The starting design is a 69-residue helical minibinder set against a PilZ domain-containing protein from Neptunomonas. Its second helix lies along the target's helices, while the end of its third helix and the following loop form another patch of contact.

Target sequence: MASDLTQGYIRHPSEIPTQISLCSRSAFSHNTESSSGNIGVSLYTDHFYAIGTALEIRIRLTETDFIASGHVAWCIPERDGRFRTGLVFDDPDTAYAVRMIEQVCHIEQYRKEVEQREGRHLSQEDAASEWILRYAKDFPTLDSHTHP

Starting binder: MYEEELFEELRREGLGVLGPIFRGILRILMKAKASSKSEEELMRKAEKKFDELDIIPQYRELFKRILRQ

The predicted pose of the binder on its target:
């Protein structure tokens, strides 16, 4: 059942830098109860975070950073000493933005993979078009994750 | 004309970073327009793509205006 915790979560591409910090707001004591209709993202973290911890994620994209606040739904140790952490974003506007930004991250990962594997240099638009045709139907929707 | 409105709205909402994905969508839909026999067929194809990508109604409407030109 541990492997099912990641099901439905968008896996954040390791090639796209992130920064994790604790939210400066007061503690979130039980914001994890309502996860239906929200988006989940999984990423590697250097620290363990207890379920329910409020975190801010900063995603470094080109010249612009994307920032969103969510909470920890699960956190699993990995053999390399890091953790795999599942974040959930309860605010609908935040969840939508996160999903859209993660598609951009995956398109950039795809662009880099094609360049590295095939030597083919794609523009961002070409990479988006190819990624949409090949992979978008399998990308997690707002209702995809099974647990907060 | 309507293309400019779509991308201007995207920037106004602070989502300019989504420009490339929206241009990719537009490219796919314009190809679908060229191969569709009717507006009804085109709109069905567009709605399927919008559903796959979770495009919100605000942007769906702007895309559809471009397609109807």
């Amino acid at each position: 059942m541990a492997s099912d915790l990641t099901q439905g979560y968008i896996r954040h591409p390791s090639e796209i830098p992130t920064q994790i910090s604790l939210c400066s707001r007061s503690a979130f004591s039980h914001n994890t109860e309502s996860s239906s209709g929200n988006i989940g993202v999984s990423l590697y973290t250097d620290h363990f975070y207890a379920i329910g911890t409020a975190l801010e994620i900063r995603i470094r994209l080109t010249e612009t950073d994307f920032i969103a606040s969510g909470h920890v739904a699960w956190c699993i140790p990995e053999r390399d000493g890091r953790f795999r952490t599942g974040l959930v974003f309860d605010d609908p506007d935040t969840a939508y933005a996160v999903r859209m930004i993660e598609q951009v991250c995956h398109i950039e990962q795809y662009r880099k993979e094609v360049e590295q594997r095939e030597g083919r240099h794609l523009s961002q638009e070409d990479a988006a078009s190819e990624w949409i045709l090949r992979y978008a139907k399998d990308f997690p929707t707002l209702d995809s994750h099974t647990h907060p | 004309m309507y293309e400019e409105e779509l991308f201007e709205e995207l920037r106004r909402e602070g989502l300019g970073v989504l420009g490339p994905i929206f241009r990719g969508i537009l490219r796919i839909l314009m190809k679908a327009k060229a191969s569709s026999k009717s507006e009804e067929e085109l709109m069905r194809k567009a709605e399927k793509k919008f559903d796959e990508l979770d495009i919100i109604p605000q942007y769906r409407e702007l895309f559809k205006r471009i397609l109807r030109q």

All structures and outcomes here are computed predictions that no measurement has verified. Each trial changes the binder and is compared with the reference, the best design so far.

## Trial 1: V17F, L53H, D54E

Binder V17 grazes target I101, L53 rests on target I132, and D54 forms a salt bridge with target R99. How would you describe the impact of V17F, L53H and D54E on binding?

Negative, the prediction says. F17 reaches target F66, H53 hydrogen-bonds to target Q103, and E54 keeps the salt bridge. Polar histidine may suit the hydrophobic I132 less well than leucine does.

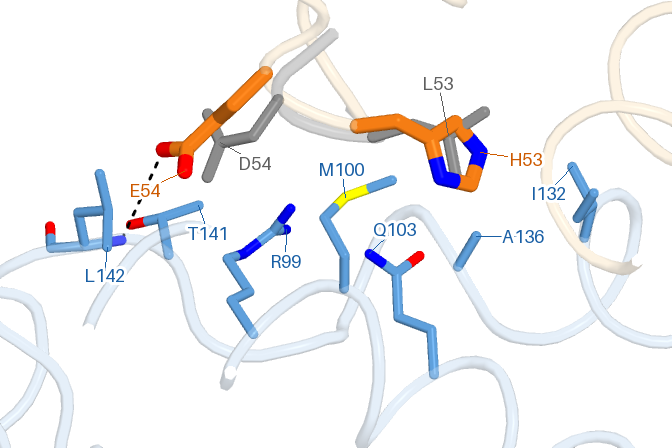
D54E and L53H near target R99, Q103 and I132, with old side chains gray, new ones orange and target residues blue. Only one of the repeated predictions is pictured each time, with dashes for its possible hydrogen bonds; the text goes by what most predictions agree on, which may be fewer bonds.

## Trial 2: I21S, L53W

Binder I21 sits against target Q103, I107 and I132, sharing the last with binder L53. Is binding impaired by I21S and L53W?

Yes, it is predicted to be. W53 spreads across target M100, Q103 and I132, but S21 hardly reaches its neighbours. Small, polar serine may leave a hydrophobic patch poorly covered.

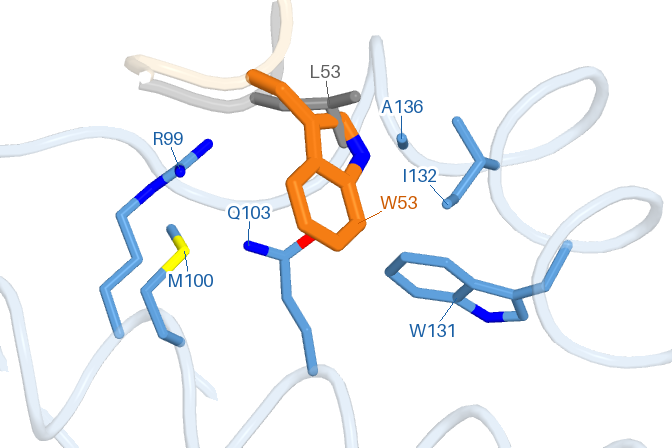
L53W beside target M100, Q103 and I132.

## Trial 3: L18I, R23P, I55V

Binder L18 contacts target M100, R23 meets target E125, and I55 brushes target Y96. True or false: L18I, R23P and I55V would boost affinity?

False; predicted affinity drops sharply, and the binder cannot be placed reliably. Proline disrupting the second helix is a plausible cause, though it is not tested alone.

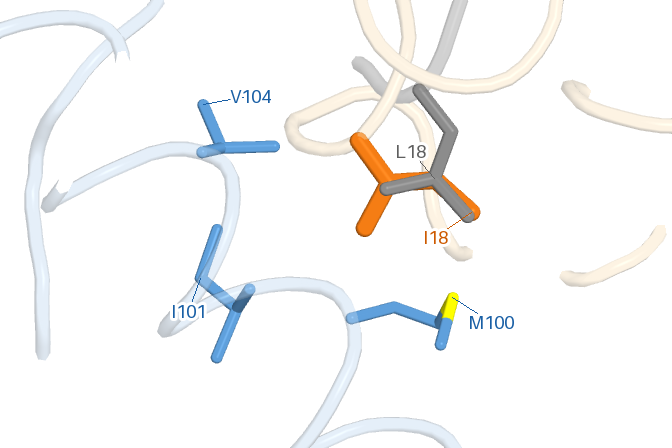
L18I with target M100, I101 and V104.

## Trial 4: I28F, E52T, Y59I

Binder I28 lies on target I132 and L133, E52 contacts target R99 and K137, and Y59 skims target Y96. With I28F, E52T and Y59I, is binding stronger or weaker?

Much weaker, as modelled. No dependable arrangement of the complex emerges, so contacts cannot show which change is responsible.

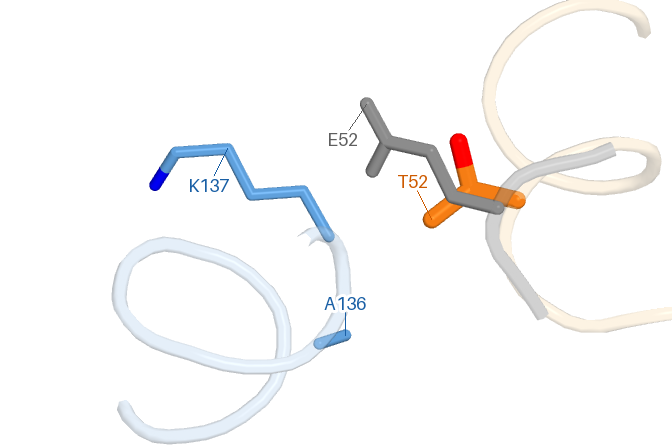
E52T near target A136 and K137.

## Trial 5: R27N, I28F

Binder R27 forms salt bridges with target E125 and D126, while I28 covers target I132 and L133. How would you describe the impact of R27N and I28F?

Negligible, by prediction, so the reference stays. N27 trades the salt bridges for a hydrogen bond to target S129, and F28 keeps both hydrophobic partners. This tolerance suggests that I28F alone does not explain trial 4.

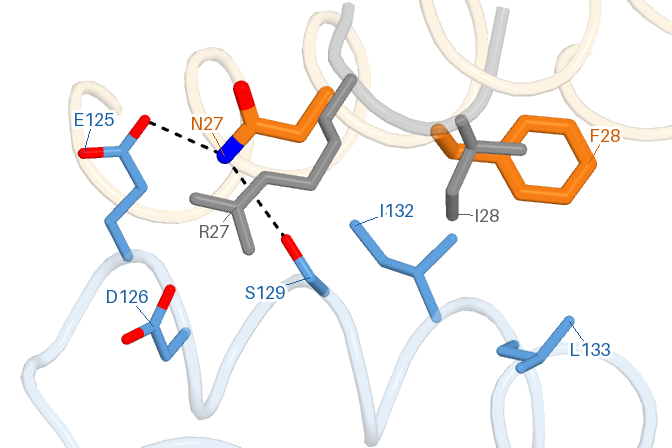
R27N and I28F facing target E125, D126, S129, I132 and L133.

## Trial 6: L53F, I56L

Binder L53 touches target I132 and makes a backbone hydrogen bond to target R99, while I56 leans on target Y96. Do L53F and I56L impair binding?

Yes, computed binding suffers. L56 keeps its partner and F53 adds target Q103 and A136, but the backbone bond goes, as does binder D54's packing against R99. The larger ring may shift this patch.

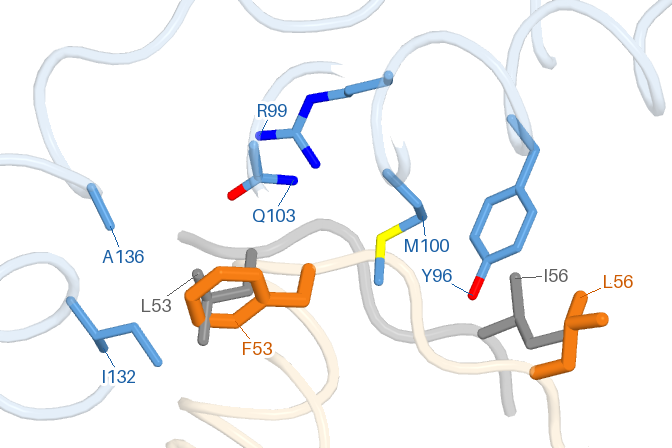
L53F and I56L among target Y96, R99, Q103 and I132.

## Trial 7: S35E, D54L, R65K

Binder D54 pairs with target R99 and touches target L142, whereas binder S35 and R65 have no lasting partners. True or false: S35E, D54L and R65K would boost affinity?

True, predicted affinity goes up, and all three changes enter the reference. L54 gives up the salt bridge but still lies against R99, and gains a backbone hydrogen bond to target Y96. Binder L15 now meets target A97. The binder may settle better here, but no single change can take the credit.

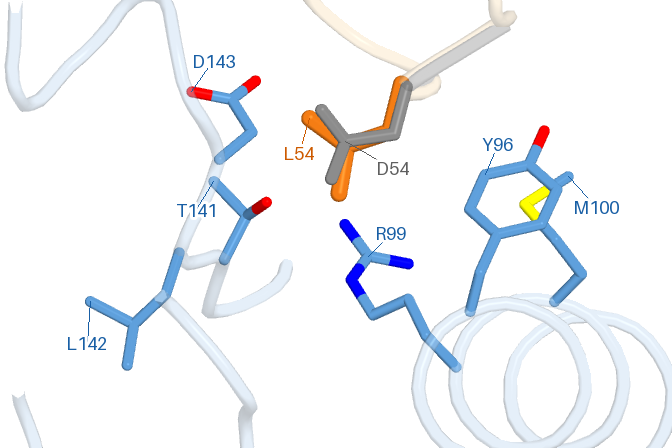
D54L near target Y96, R99 and L142.

## Trial 8: L18E

Binder L18 nestles against target M100 and I101. Which word fits the L18E variant's binding: stronger or weaker?

Weaker, by a large predicted margin. E18 holds no consistent contact with the target. Burying a charge against these hydrophobic side chains would be costly, which probably explains the loss.

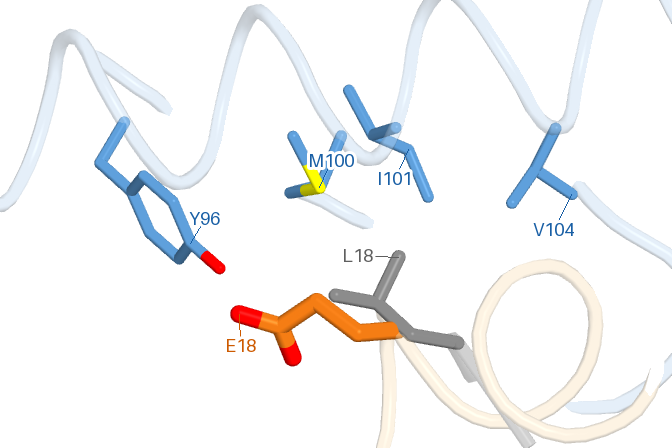
L18E beside target M100, I101 and V104.

## Trial 9: D51P, R60D

Neither D51 nor R60 of the binder steadily touches the target. How would you describe the impact of D51P and R60D?

Strongly negative, according to the prediction. The new residues make no lasting contact either, yet binder L15, L18 and L54 lose their packing against target A97, I101 and R99, respectively. A helical proline or the reversed charge may disturb the binder's own shape.

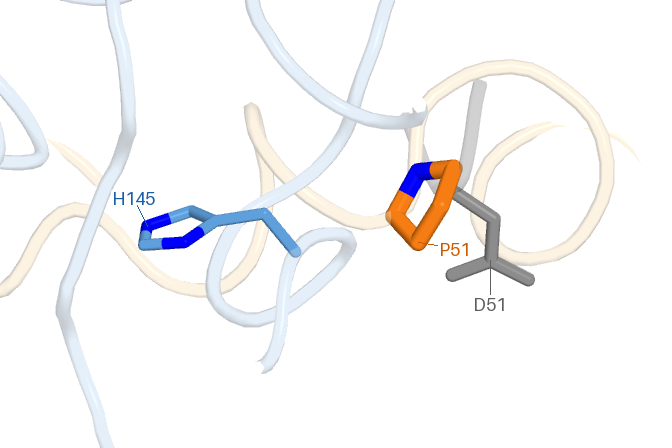
D51P with target H145.

## Trial 10: I25L

Binder I25 only grazes target I132. Is binding impaired by I25L?

Not at all; it is predicted to improve, and L25 joins the reference. Leucine touches I132 just as lightly, but neighbouring binder G24 gains a backbone hydrogen bond to target S129. Leucine favors helices more than isoleucine does and may help seat this stretch.

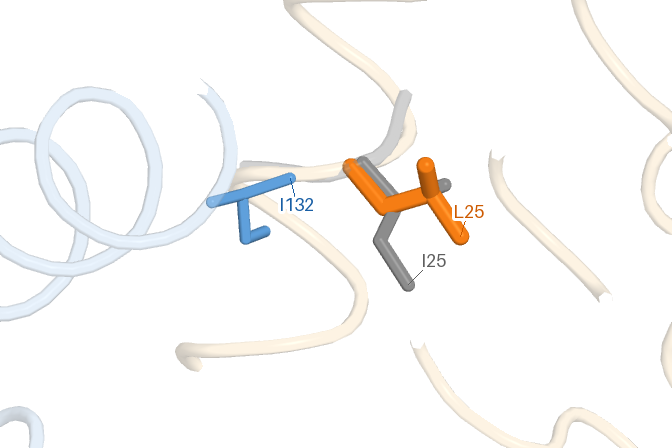
I25L next to target I132.

## Trial 11: L54D

Binder L54 lies against target R99 and makes a backbone hydrogen bond to target Y96. True or false: L54D would boost affinity?

False; computed affinity stays about level, and the reference keeps leucine. Aspartate retains both contacts and restores the salt bridge, whose benefit may be offset by the cost of shedding water. This cautions against crediting leucine alone for trial 7.

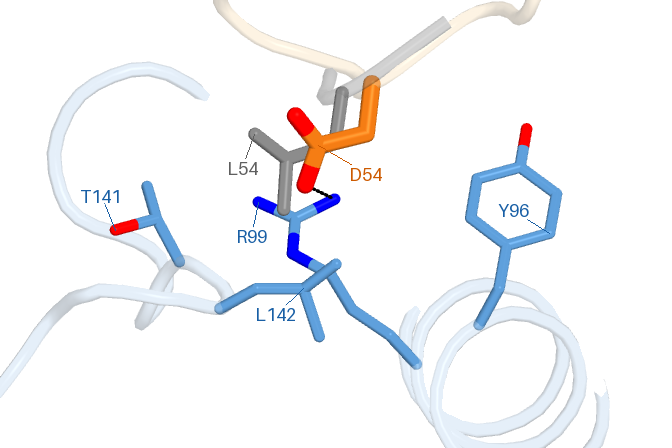
L54D near target Y96 and R99.

## Trial 12: G24K, E52F, L53I

Binder G24 bonds to target S129, E52 touches target K137, and L53 contacts target Q103 and I132. Is binding stronger or weaker with G24K, E52F and L53I?

Far weaker, in the prediction, with no trustworthy placement of the binder. Lysine may not fit where glycine approaches the target, though the other changes could contribute.

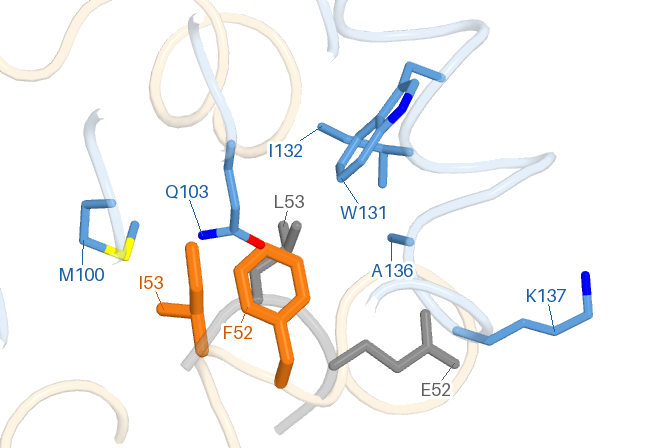
E52F and L53I, with the variant overlaid on the reference's pose, near target Q103, I132 and K137.

## Trial 13: V17M, G24N

Binder V17 contacts target L61, T64 and I101, and G24 has its backbone bond to target S129. What is the impact of V17M and G24N?

A large negative one is expected. M17 loses target T64. N24 hydrogen-bonds to target E125 and S129, but binder R27 loses its salt bridge to target D126, and binder I28 leaves S129. A side chain at position 24 may prop the helix away despite the new bonds.

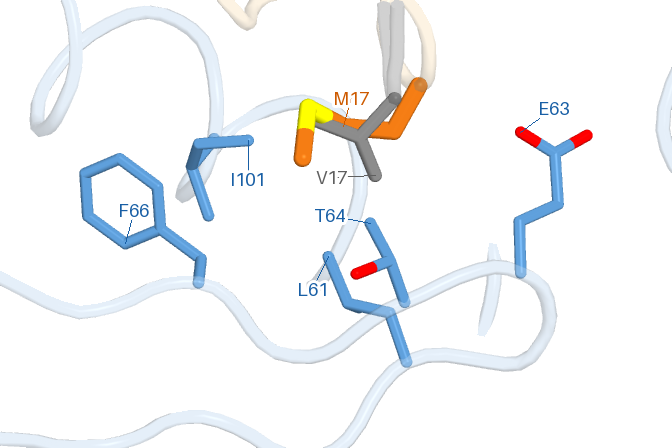
V17M among target L61, T64 and I101.

## Trial 14: L15F, I21M

Binder L15 touches target A97, and I21 rests on target Q103 and I107. Is binding impaired by L15F and I21M?

Not at all; modelled binding is enhanced, and both changes carry forward. F15 adds target Y96 and M21 keeps the same partners, although binder V17 loses target I101. The aromatic contact or methionine's flexibility could improve the fit.

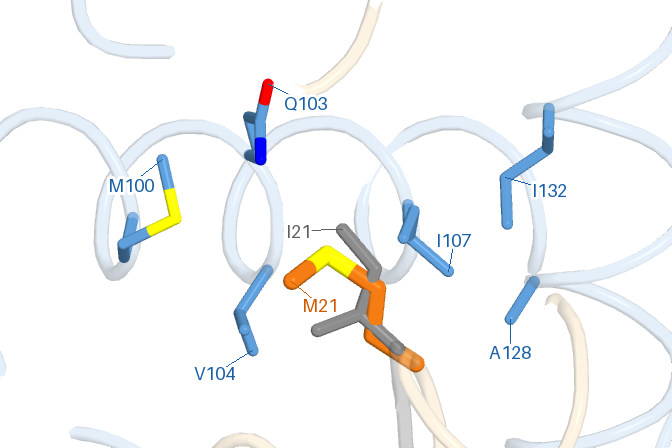
I21M near target Q103, V104 and I107.

## Trial 15: L18M, M21W, G24S

Binder L18 meets target M100, M21 covers target Q103 and I107, and G24 bonds to target S129. True or false: L18M, M21W and G24S would boost affinity?

False; predicted affinity falls steeply. M18 adds target V104, W21 adds target M100 and I132, and S24 hydrogen-bonds to target E125 and S129. These gains do not explain the result. Binder I28 again leaves S129, as in trial 13, hinting at crowding.

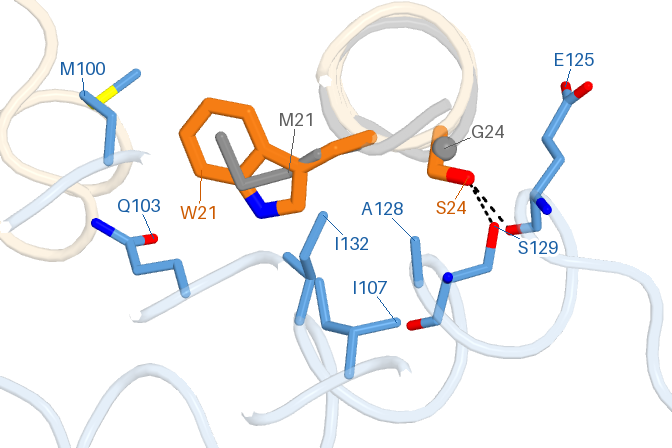
M21W and G24S facing target M100, I107, E125 and S129.

## Trial 16: L18M, E52Y, L53Q

Binder L18 contacts target M100, E52 lies against target A136 and K137, and L53 engages target Q103 and I132. Which word fits binding with L18M, E52Y and L53Q: stronger or weaker?

Much weaker, as computed. M18 keeps M100 and adds target I101, but Y52 finds no steady partner, and Q53 moves to target Y96, R99, T141 and L142. Losing the hydrophobic contact with I132 may let this patch slip.

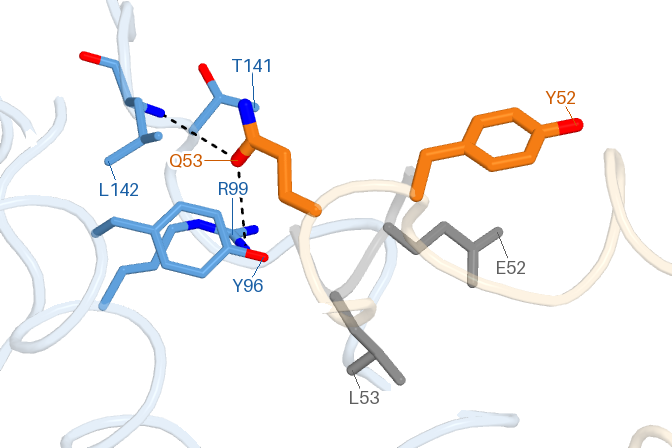
L53Q and E52Y, with the old binder overlaid on the new pose, near target Y96, R99 and L142.

## What does this target want?

The best design comes from trial 14. It carries L15F, I21M, I25L, S35E, D54L and R65K, and is predicted to bind far better than the start, with a confidently modelled interface.

Final binder: MYEEELFEELRREGFGVLGPMFRGLLRILMKAKAESKSEEELMRKAEKKFDELLIIPQYRELFKKILRQ

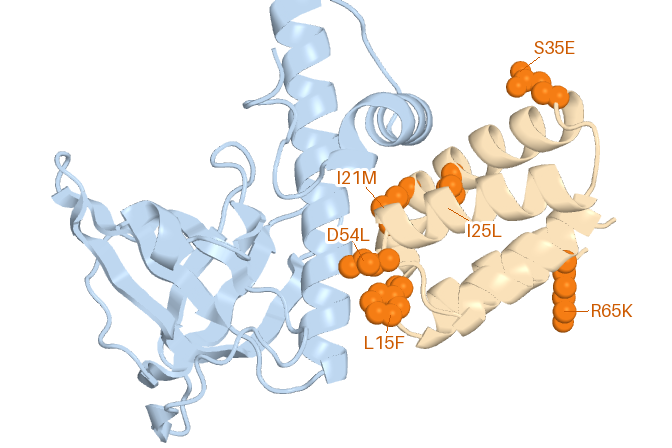
The final complex, with the target pale blue, the binder pale orange and side chains that differ from the start as orange spheres.

The predictions favor a hydrophobic face on the binder's second helix: F15 against target Y96 and A97, L18 against target M100, M21 against target Q103 and I107, and I28 against target I132 and L133. Leucines at binder positions 18 and 25 have the clearest support, from single changes. Glycine appears preferred at 24, close to target S129, and leucine at 53, against target I132, though their replacements always come with other changes.

Salt bridges seem less decisive, since binder position 54 accepts leucine or aspartate, and R27N is tolerated alongside I28F. The predictions argue against a negative charge at binder position 18 and, less directly, against serine at 21, any side chain at 24 and prolines introduced into the helices. They favor a close fit over extra bulk or extra hydrogen bonds.